# Mutating a nanobody against mitochondrial PGP phosphatase

The target is mitochondrial PGP phosphatase from Kickxellaceae.

Target sequence: MVQWFNAAGVRSVIEVVTRPRLLLPHMVVPDIRSLPLEVLQRRGIRFLVFDKDNCLTAPYSTHLHPPFATAWLRCKTLFPGRILVVSNSAGTKDDHAHSEAAAIERALGVPVLRHAVKKPGCAAEILEKLGQMACQAAGPGHIAVVGDRLATDIVLANKAHMLAIWTTEIIARKGDSAVAAALRQIEHRAYRVLRRAGIRAPPHESGIPDCAAAPSQKEAKQKNKTK

Starting nanobody, numbered sequentially rather than by an antibody scheme: QLQLVESGGGLVQAGGSLRLSCTASGSPAAMGWFRQGPGKEREFVASINVYDGSTYYVDSVKGRFTISRDNAKNTLYLQMNSLKSEDTAVYYCAALPASPESTEVHWGKGTRVTVSS

The two are predicted to dock like this:
Amino acid sequence: MVQWFNAAGVRSVIEVVTRPRLLLPHMVVPDIRSLPLEVLQRRGIRFLVFDKDNCLTAPYSTHLHPPFATAWLRCKTLFPGRILVVSNSAGTKDDHAHSEAAAIERALGVPVLRHAVKKPGCAAEILEKLGQMACQAAGPGHIAVVGDRLATDIVLANKAHMLAIWTTEIIARKGDSAVAAALRQIEHRAYRVLRRAGIRAPPHESGIPDCAAAPSQKEAKQKNKTK
Amino acid sequence: QLQLVESGGGLVQAGGSLRLSCTASGSPAAMGWFRQGPGKEREFVASINVYDGSTYYVDSVKGRFTISRDNAKNTLYLQMNSLKSEDTAVYYCAALPASPESTEVHWGKGTRVTVSS
Repeated sequence: MVQWFNAAGVRSVIEVVTRPRLLLPHMVVPDIRSLPLEVLQRRGIRFLVFDKDNCLTAPYSTHLHPPFATAWLRCKTLFPGRILVVSNSAGTKDDHAHSEAAAIERALGVPVLRHAVKKPGCAAEILEKLGQMACQAAGPGHIAVVGDRLATDIVLANKAHMLAIWTTEIIARKGDSAVAAALRQIEHRAYRVLRRAGIRAPPHESGIPDCAAAPSQKEAKQKNKTK
Repeated sequence: QLQLVESGGGLVQAGGSLRLSCTASGSPAAMGWFRQGPGKEREFVASINVYDGSTYYVDSVKGRFTISRDNAKNTLYLQMNSLKSEDTAVYYCAALPASPESTEVHWGKGTRVTVSS
């Protein structure tokens, strides 16, 4: 067979075509400000695994998106020592000397995974890292993966029996690749088609139901015109 | 060097009100109130984003608690109305610094709130 085809990429496409449920999240939110962290904790979630670009930071930025400061404060205080960032650029072979991963770690104050296998295929590396961080085994029933990409983040979570949380709003289009933007549009359309066809995520140990969006805890200022 | 000093805790009867204050020395990007009841894990109460002024509340306090901030005084407030016995806890102020180089959480020492029934 011709060597210009990436065997891992071909395998991923075949797997998604044969198992379309892998593309479906358990929970859909606009962004991390809408994460129901108290509900997650009550349902047994102990670890959060975040995508970086368009989930925590603008593309190619190492700094937290400023509107997310309160959500990040909540995440770090409710899940101390239990947050991991996983990126298909930072911490991979594409990241020279892992310098991008180190910069992100300094800025976000949480570990960034160094991994040989890219999402959606890096579940074993995630489990190992979380276990090291917690000094005990990290079971998939206690792990939520939060990301903006179905084919990478959501498929990763579902294949690993982790909770799959999909963030649908991007932070910035500037700096985003045209390929990534196109794939995102295809993913949003695929989600709508699959949901309309009645396809749902594989069940998760937490019992958290598959839904189109999690309830939002809207700001009182935003909802009420008291002045 | 972000430092946080809470005040305003005390003993109050159920149905009563208290106002907590937290003065920051430095520039926060986000501030929030957290609480820890006896033998319980720390839980989120409310937060405010200094960037856009947006506020968030845990469901159990919505409609009863109001978070606000006086930017001139660099002071965060929590107005607690219709207090219940389950609101009894040590209340902590927490913040992220405004510096983009760090998101380390800074904590106050806490102020105790006791709601008697």

Every structure here, and every gain, loss or unchanged result, is computed rather than measured.

## Around the second binding loop and the tip of the third

Problem: The binder's Tyr51 rests against the target's Pro66. What does isoleucine in its place do?

Solution: The mutant is predicted to bind more tightly and becomes the incumbent, the design on which further mutations are made. Ile51 has no lasting target contact, so the ring seems dispensable, though the contacts do not explain the gain.

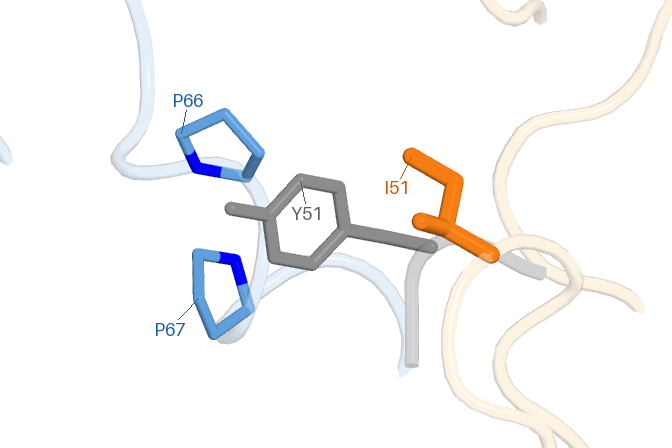
Isoleucine (orange) in place of Tyr51 (gray), with the target's Pro66 and Pro67 (blue). Dashes in these pictures mark polar contacts in a single prediction; the description keeps to bonds found in a majority of the models.

Problem: Ile51 lacks a steady partner, Glu101 hydrogen-bonds to the target's His63, and Ser102 grazes its Arg106 and Ala107. What about glycine in place of Ile51, aspartate in place of Glu101 and asparagine in place of Ser102?

Solution: Computed binding goes up, and all three mutations are kept. Gly51 also lacks a partner, Asp101 brushes His63, Arg106 and Ala107, and Asn102 just reaches Ala107. These faint contacts explain little, and no single mutation can take the credit.

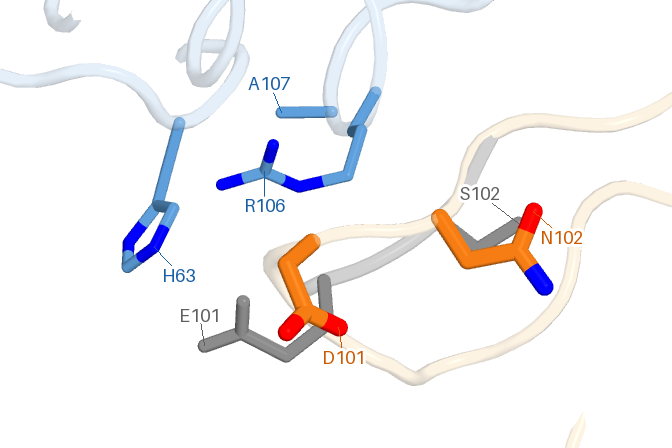
Aspartate in place of Glu101 and asparagine in place of Ser102, with the target's His63, Arg106 and Ala107.

Problem: The binder's Ile48 only skims the target's Thr70. Does leucine in its place matter?

Solution: Predicted binding is about the same, so Ile48 stays. Leucine skims Thr70 too, as might be expected of a similar side chain at a marginal contact.

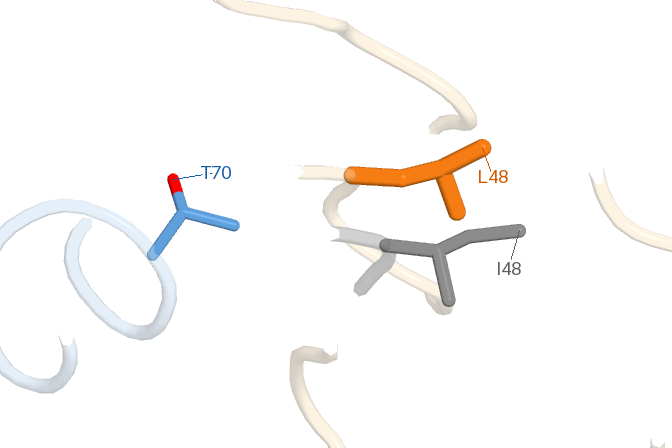
Leucine in place of Ile48, beside the target's Thr70.

## Along the third binding loop

Problem: Ala95, at the base of this loop, lightly touches the target's Leu73. How does isoleucine fare in its place?

Solution: The mutant is far less likely to bind, by the model, and is dropped. It cannot be placed reliably on the target, perhaps because the loop's base has no room for a branched side chain.

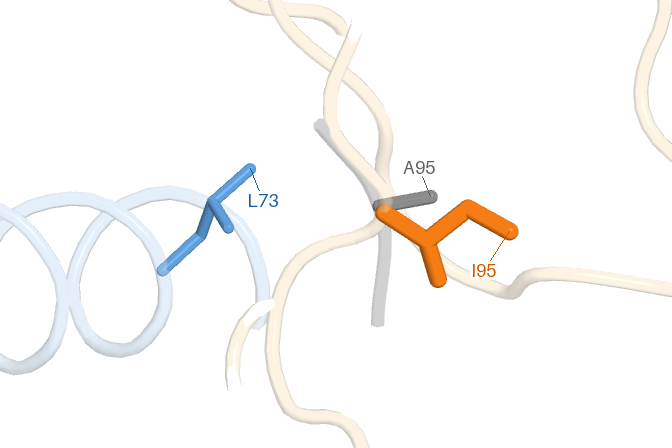
Isoleucine in place of Ala95, overlaid on the incumbent's pose near the target's Leu73.

Problem: Neither Pro97 nor Ser99 keeps in contact with the target. What follows from glycine in place of Pro97 and asparagine in place of Ser99?

Solution: The pair is predicted to bind better and joins the incumbent. Neither new residue holds a target contact, while the binder's Thr103 loses its packing against the target's Trp72 and its side-chain hydrogen bond to Lys76. The contacts do not account for the gain; the loop may simply settle more comfortably.

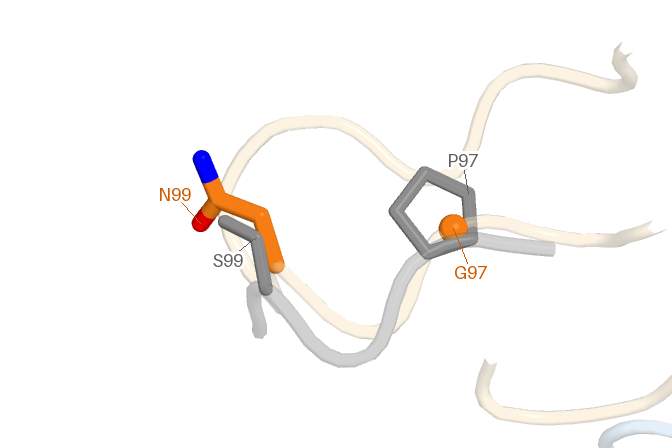
Glycine in place of Pro97 and asparagine in place of Ser99, with no target residue near enough to draw.

Problem: Ile48 grazes the target's Thr70, Pro100 lies against its His63, and Asn102 brushes its Arg106 and Ala107. What happens with tyrosine in place of Ile48, tryptophan in place of Pro100 and isoleucine in place of Asn102?

Solution: Computed binding goes down sharply, and the incumbent stands. Tyr48 and Ile102 keep those faint contacts, but Trp100 leans on Pro66 instead of His63. The binder's Tyr56 shifts from the target's Thr70 to Arg74, and Thr103 loses its backbone-to-backbone hydrogen bond with the target's Ala107. Added bulk may displace the binder, though the blame cannot be apportioned.

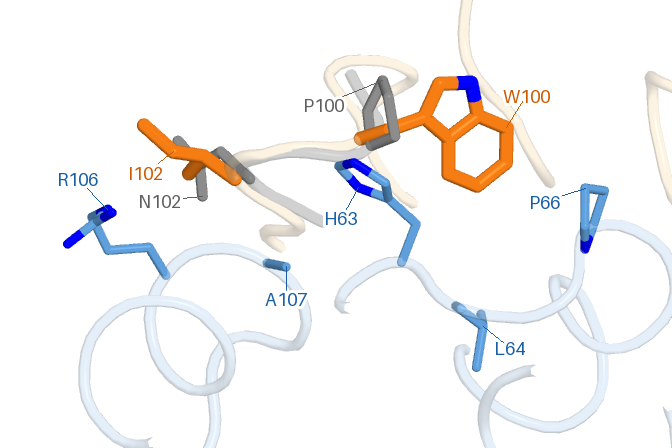
Tryptophan in place of Pro100 and isoleucine in place of Asn102, with the target's His63, Pro66, Arg106 and Ala107.

Problem: In the incumbent, Pro100 rests on the target's His63 and Asp101 hydrogen-bonds to it. What about tyrosine in place of Pro100 and leucine in place of Asp101?

Solution: This mutant is predicted to bind more weakly and is set aside. Tyr100 still meets His63, while Leu101 forms a backbone-to-backbone hydrogen bond with the target's Ala107. Losing either proline's rigidity or aspartate's bond to His63 could be responsible.

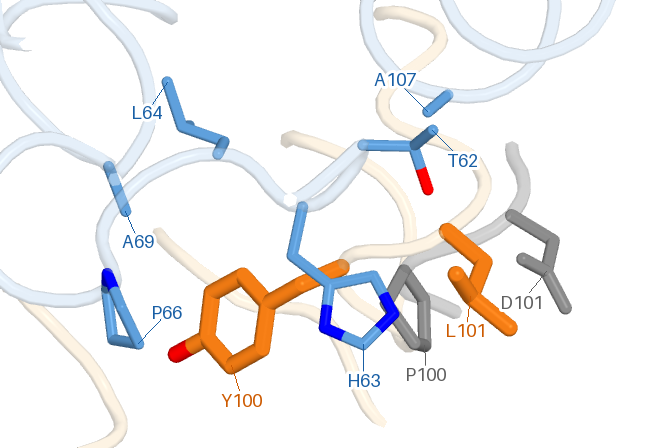
Tyrosine in place of Pro100 and leucine in place of Asp101, with the target's His63, Leu64, Pro66 and Ala107.

## The target helix around Leu73

Problem: The binder's Val105 nestles among the target's Leu73, Lys76 and Thr77. What does tryptophan in its place do?

Solution: The mutation is computed to be highly unfavorable, so valine stays. No dependable bound arrangement emerges, which suggests that the indole ring is too large for this spot on the helix.

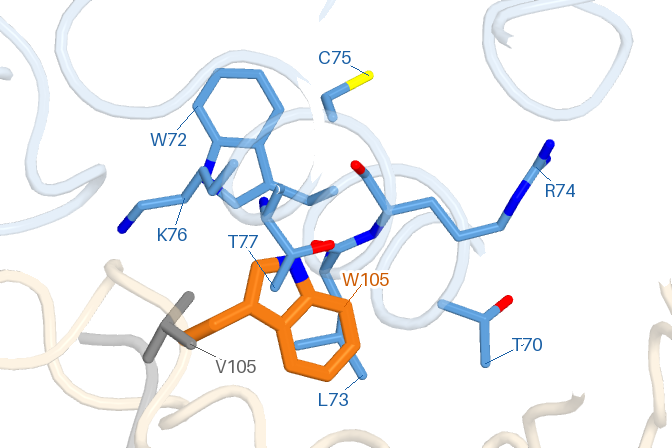
Tryptophan in place of Val105, overlaid on the incumbent's pose by the target's Leu73, Lys76 and Thr77.

Problem: The binder's Leu96 sits against the target's Ala69, Trp72 and Leu73. How does asparagine in its place compare?

Solution: It is predicted to bind much worse and is not kept. Asn96 retains Leu73 and hydrogen-bonds to Ala69's backbone, but no longer packs against Ala69 or Trp72. The binder's Asn49 loses its bond to the target's Pro66 backbone, while Thr103 gains contact with the target's Leu64 and a hydrogen bond to Lys76. Polar bonds apparently cannot make up for covering this hydrophobic patch.

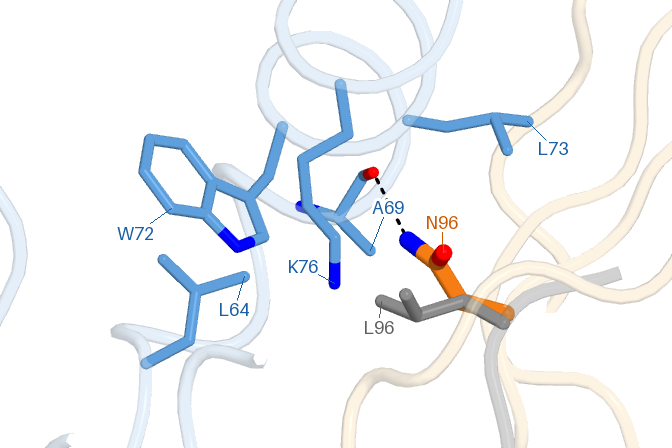
Asparagine in place of Leu96, with the target's Ala69, Trp72 and Leu73.

Problem: Ala30 abuts the target's Ala69 and Thr70, Leu96 covers its Ala69, Trp72 and Leu73, and Asp101 bonds to its His63. What comes of methionine in place of Ala30, tyrosine in place of Leu96 and glutamine in place of Asp101?

Solution: By the model, binding is far less likely, and the incumbent remains. No trustworthy complex is found. Larger side chains at 30 and 96 may crowd the helix, but none of these mutations is tested alone.

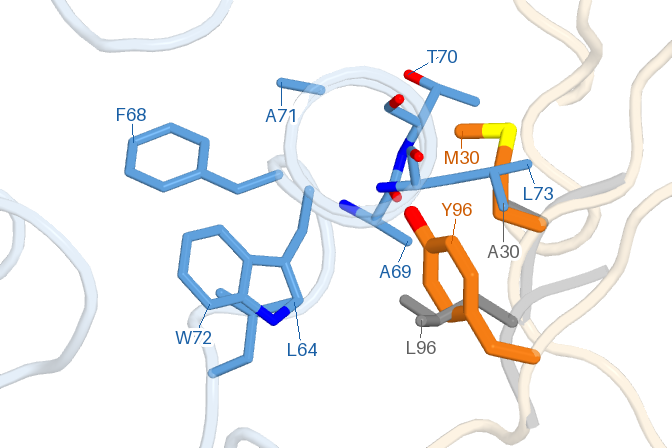
Tyrosine in place of Leu96 and methionine in place of Ala30, overlaid on the incumbent's pose by the target's Ala69, Thr70, Trp72 and Leu73.

## The target's Ala107 and His63 region

Problem: The binder's Thr103 hydrogen-bonds through its backbone to the target's Lys76 and Ala107, and through its hydroxyl to the backbones of Ala107 and Leu108. Ala30 meets the target's Ala69 and Thr70, and Asp101 its His63. What about tyrosine in place of Ala30, phenylalanine in place of Asp101 and glutamate in place of Thr103?

Solution: Computed binding falls steeply, and all three are discarded. The binder's placement is too uncertain to read contacts from. Crowding at 30 and the loss of hydrogen bonds at 101 and 103 are all plausible causes.

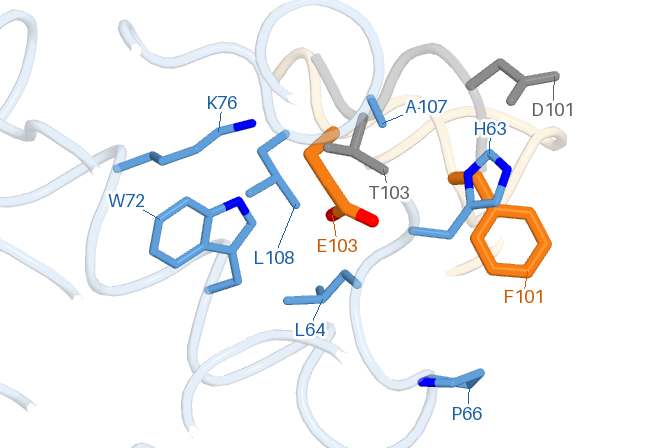
Glutamate in place of Thr103 and phenylalanine in place of Asp101, with the target's His63, Lys76, Ala107 and Leu108.

Problem: Thr103 bonds to the target's Lys76, Ala107 and Leu108. What if the only mutation is tryptophan in its place?

Solution: The mutant is predicted to bind far more weakly, so threonine stays. Trp103 lies against the target's Leu64 and Ala107 and keeps the backbone bond to Lys76. The bonds to Ala107 and Leu108 vanish, as does Asp101's to His63. Threonine's hydroxyl probably caps exposed backbone at the end of a target helix, which tryptophan fails to do.

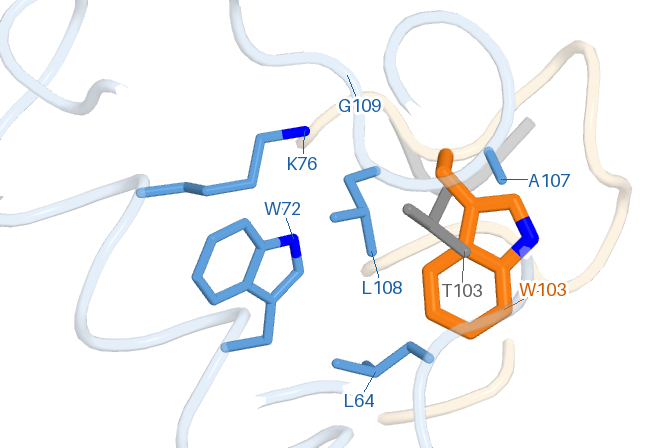
Tryptophan in place of Thr103, with the target's Leu64, Lys76, Ala107 and Leu108.

Problem: Pro100 presses on the target's His63. How does tyrosine in its place fare with Asp101 left alone?

Solution: It is predicted to bind worse and is not adopted. Tyr100 reaches the target's His63, Leu64 and Pro66, so wider contact is no guarantee of a gain. Proline's compact ring may shape the loop, and its loss could also explain the earlier tyrosine and leucine result.

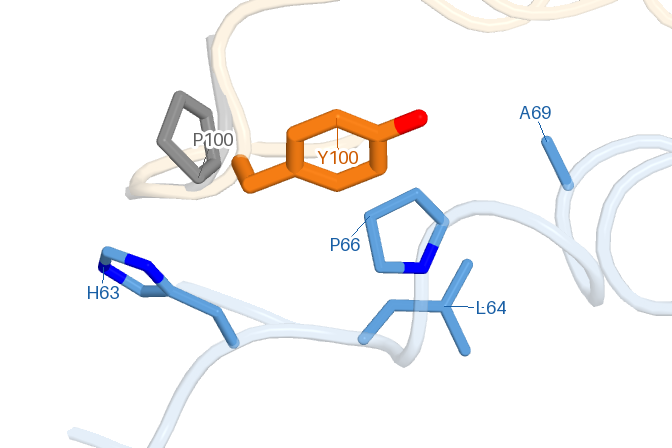
Tyrosine in place of Pro100, with the target's His63, Leu64, Pro66 and Ala69.

Problem: Pro100 and Asp101 both engage the target's His63. What happens with glutamate in place of Pro100 and proline in place of Asp101?

Solution: The pair is computed to be unfavorable, leaving the incumbent unchanged. Glu100 merely brushes the target's Arg106 and Ala107, Pro101 has no steady partner, and Thr103 trades its backbone-to-backbone bond with Ala107 for packing. Moving the proline probably reshapes the loop away from His63.

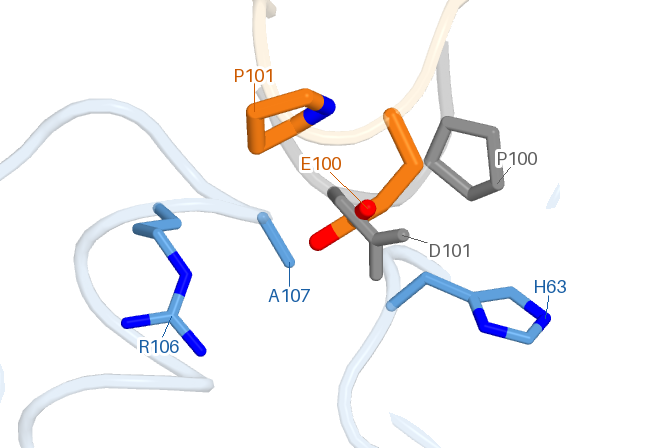
Glutamate in place of Pro100 and proline in place of Asp101, with the target's His63, Arg106 and Ala107.

## The first binding loop

Problem: The binder's Ala29 scarcely reaches the target's Ala69. What does glycine in its place do?

Solution: Computed binding drops a long way, and alanine is retained. Gly29 still grazes Ala69, but Asp101 loses its bond to the target's His63, while Thr103 gains packing against the target's Leu64 and Trp72 and a hydrogen bond to Trp72. The local contact offers no explanation; glycine may loosen this loop and disturb its neighbors.

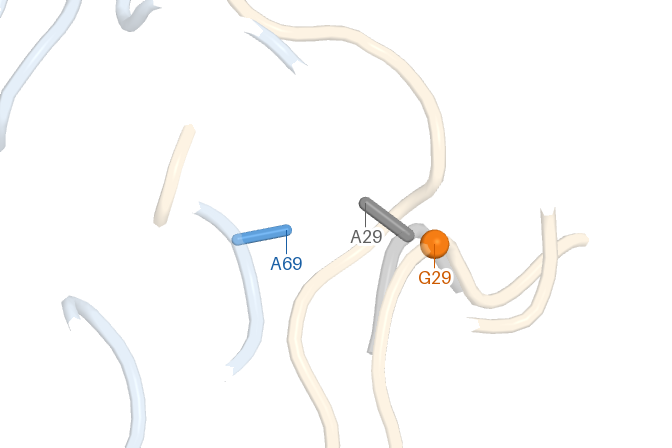
Glycine in place of Ala29, near the target's Ala69.

## The whole interface

The best design is the incumbent established by the mutations at 97 and 99. It carries glycine in place of both Tyr51 and Pro97, asparagine in place of both Ser99 and Ser102, and aspartate in place of Glu101. It is predicted to bind far better than the starting nanobody, with a confidently modelled interface.

Final sequence: QLQLVESGGGLVQAGGSLRLSCTASGSPAAMGWFRQGPGKEREFVASINVGDGSTYYVDSVKGRFTISRDNAKNTLYLQMNSLKSEDTAVYYCAALGANPDNTEVHWGKGTRVTVSS

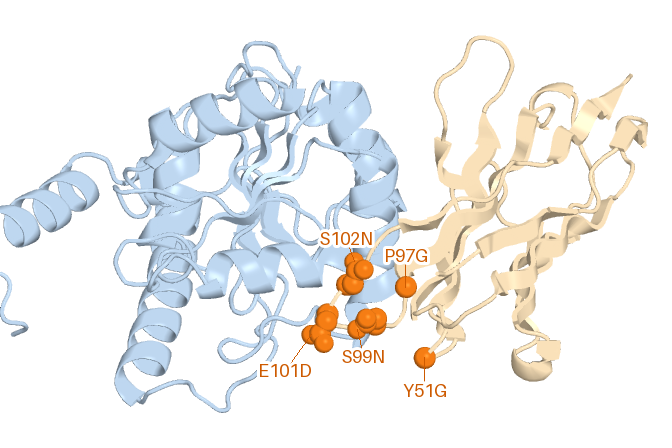
The final complex, with the target pale blue, the binder pale orange and side chains that differ from the start as orange spheres.

The predictions favor a close, largely hydrophobic fit along the target helix from Ala69 to Leu78. The binder supplies an aliphatic Leu96, a compact Val105 and a small Ala30, the last varied only alongside other mutations. Its Phe34, Phe44, Ser47, Tyr56 and Trp107 also meet this helix, and Asn49 bonds to the target's Pro66 backbone, though none of these is tested.

Beside the helix, the predictions favor threonine's small hydroxyl side chain at 103 for the target's Ala107 and Leu108 backbone, and proline at 100 against its His63. A hydrogen-bonding aspartate at 101 also appears suitable, although it is never changed alone.

They disfavor bulk at binder positions 95, 100, 103 and 105, a polar side chain at 96 and glycine at 29. Every predicted gain includes a change at a position left without steady target contact, so the loops around the main contacts look the most promising places to vary.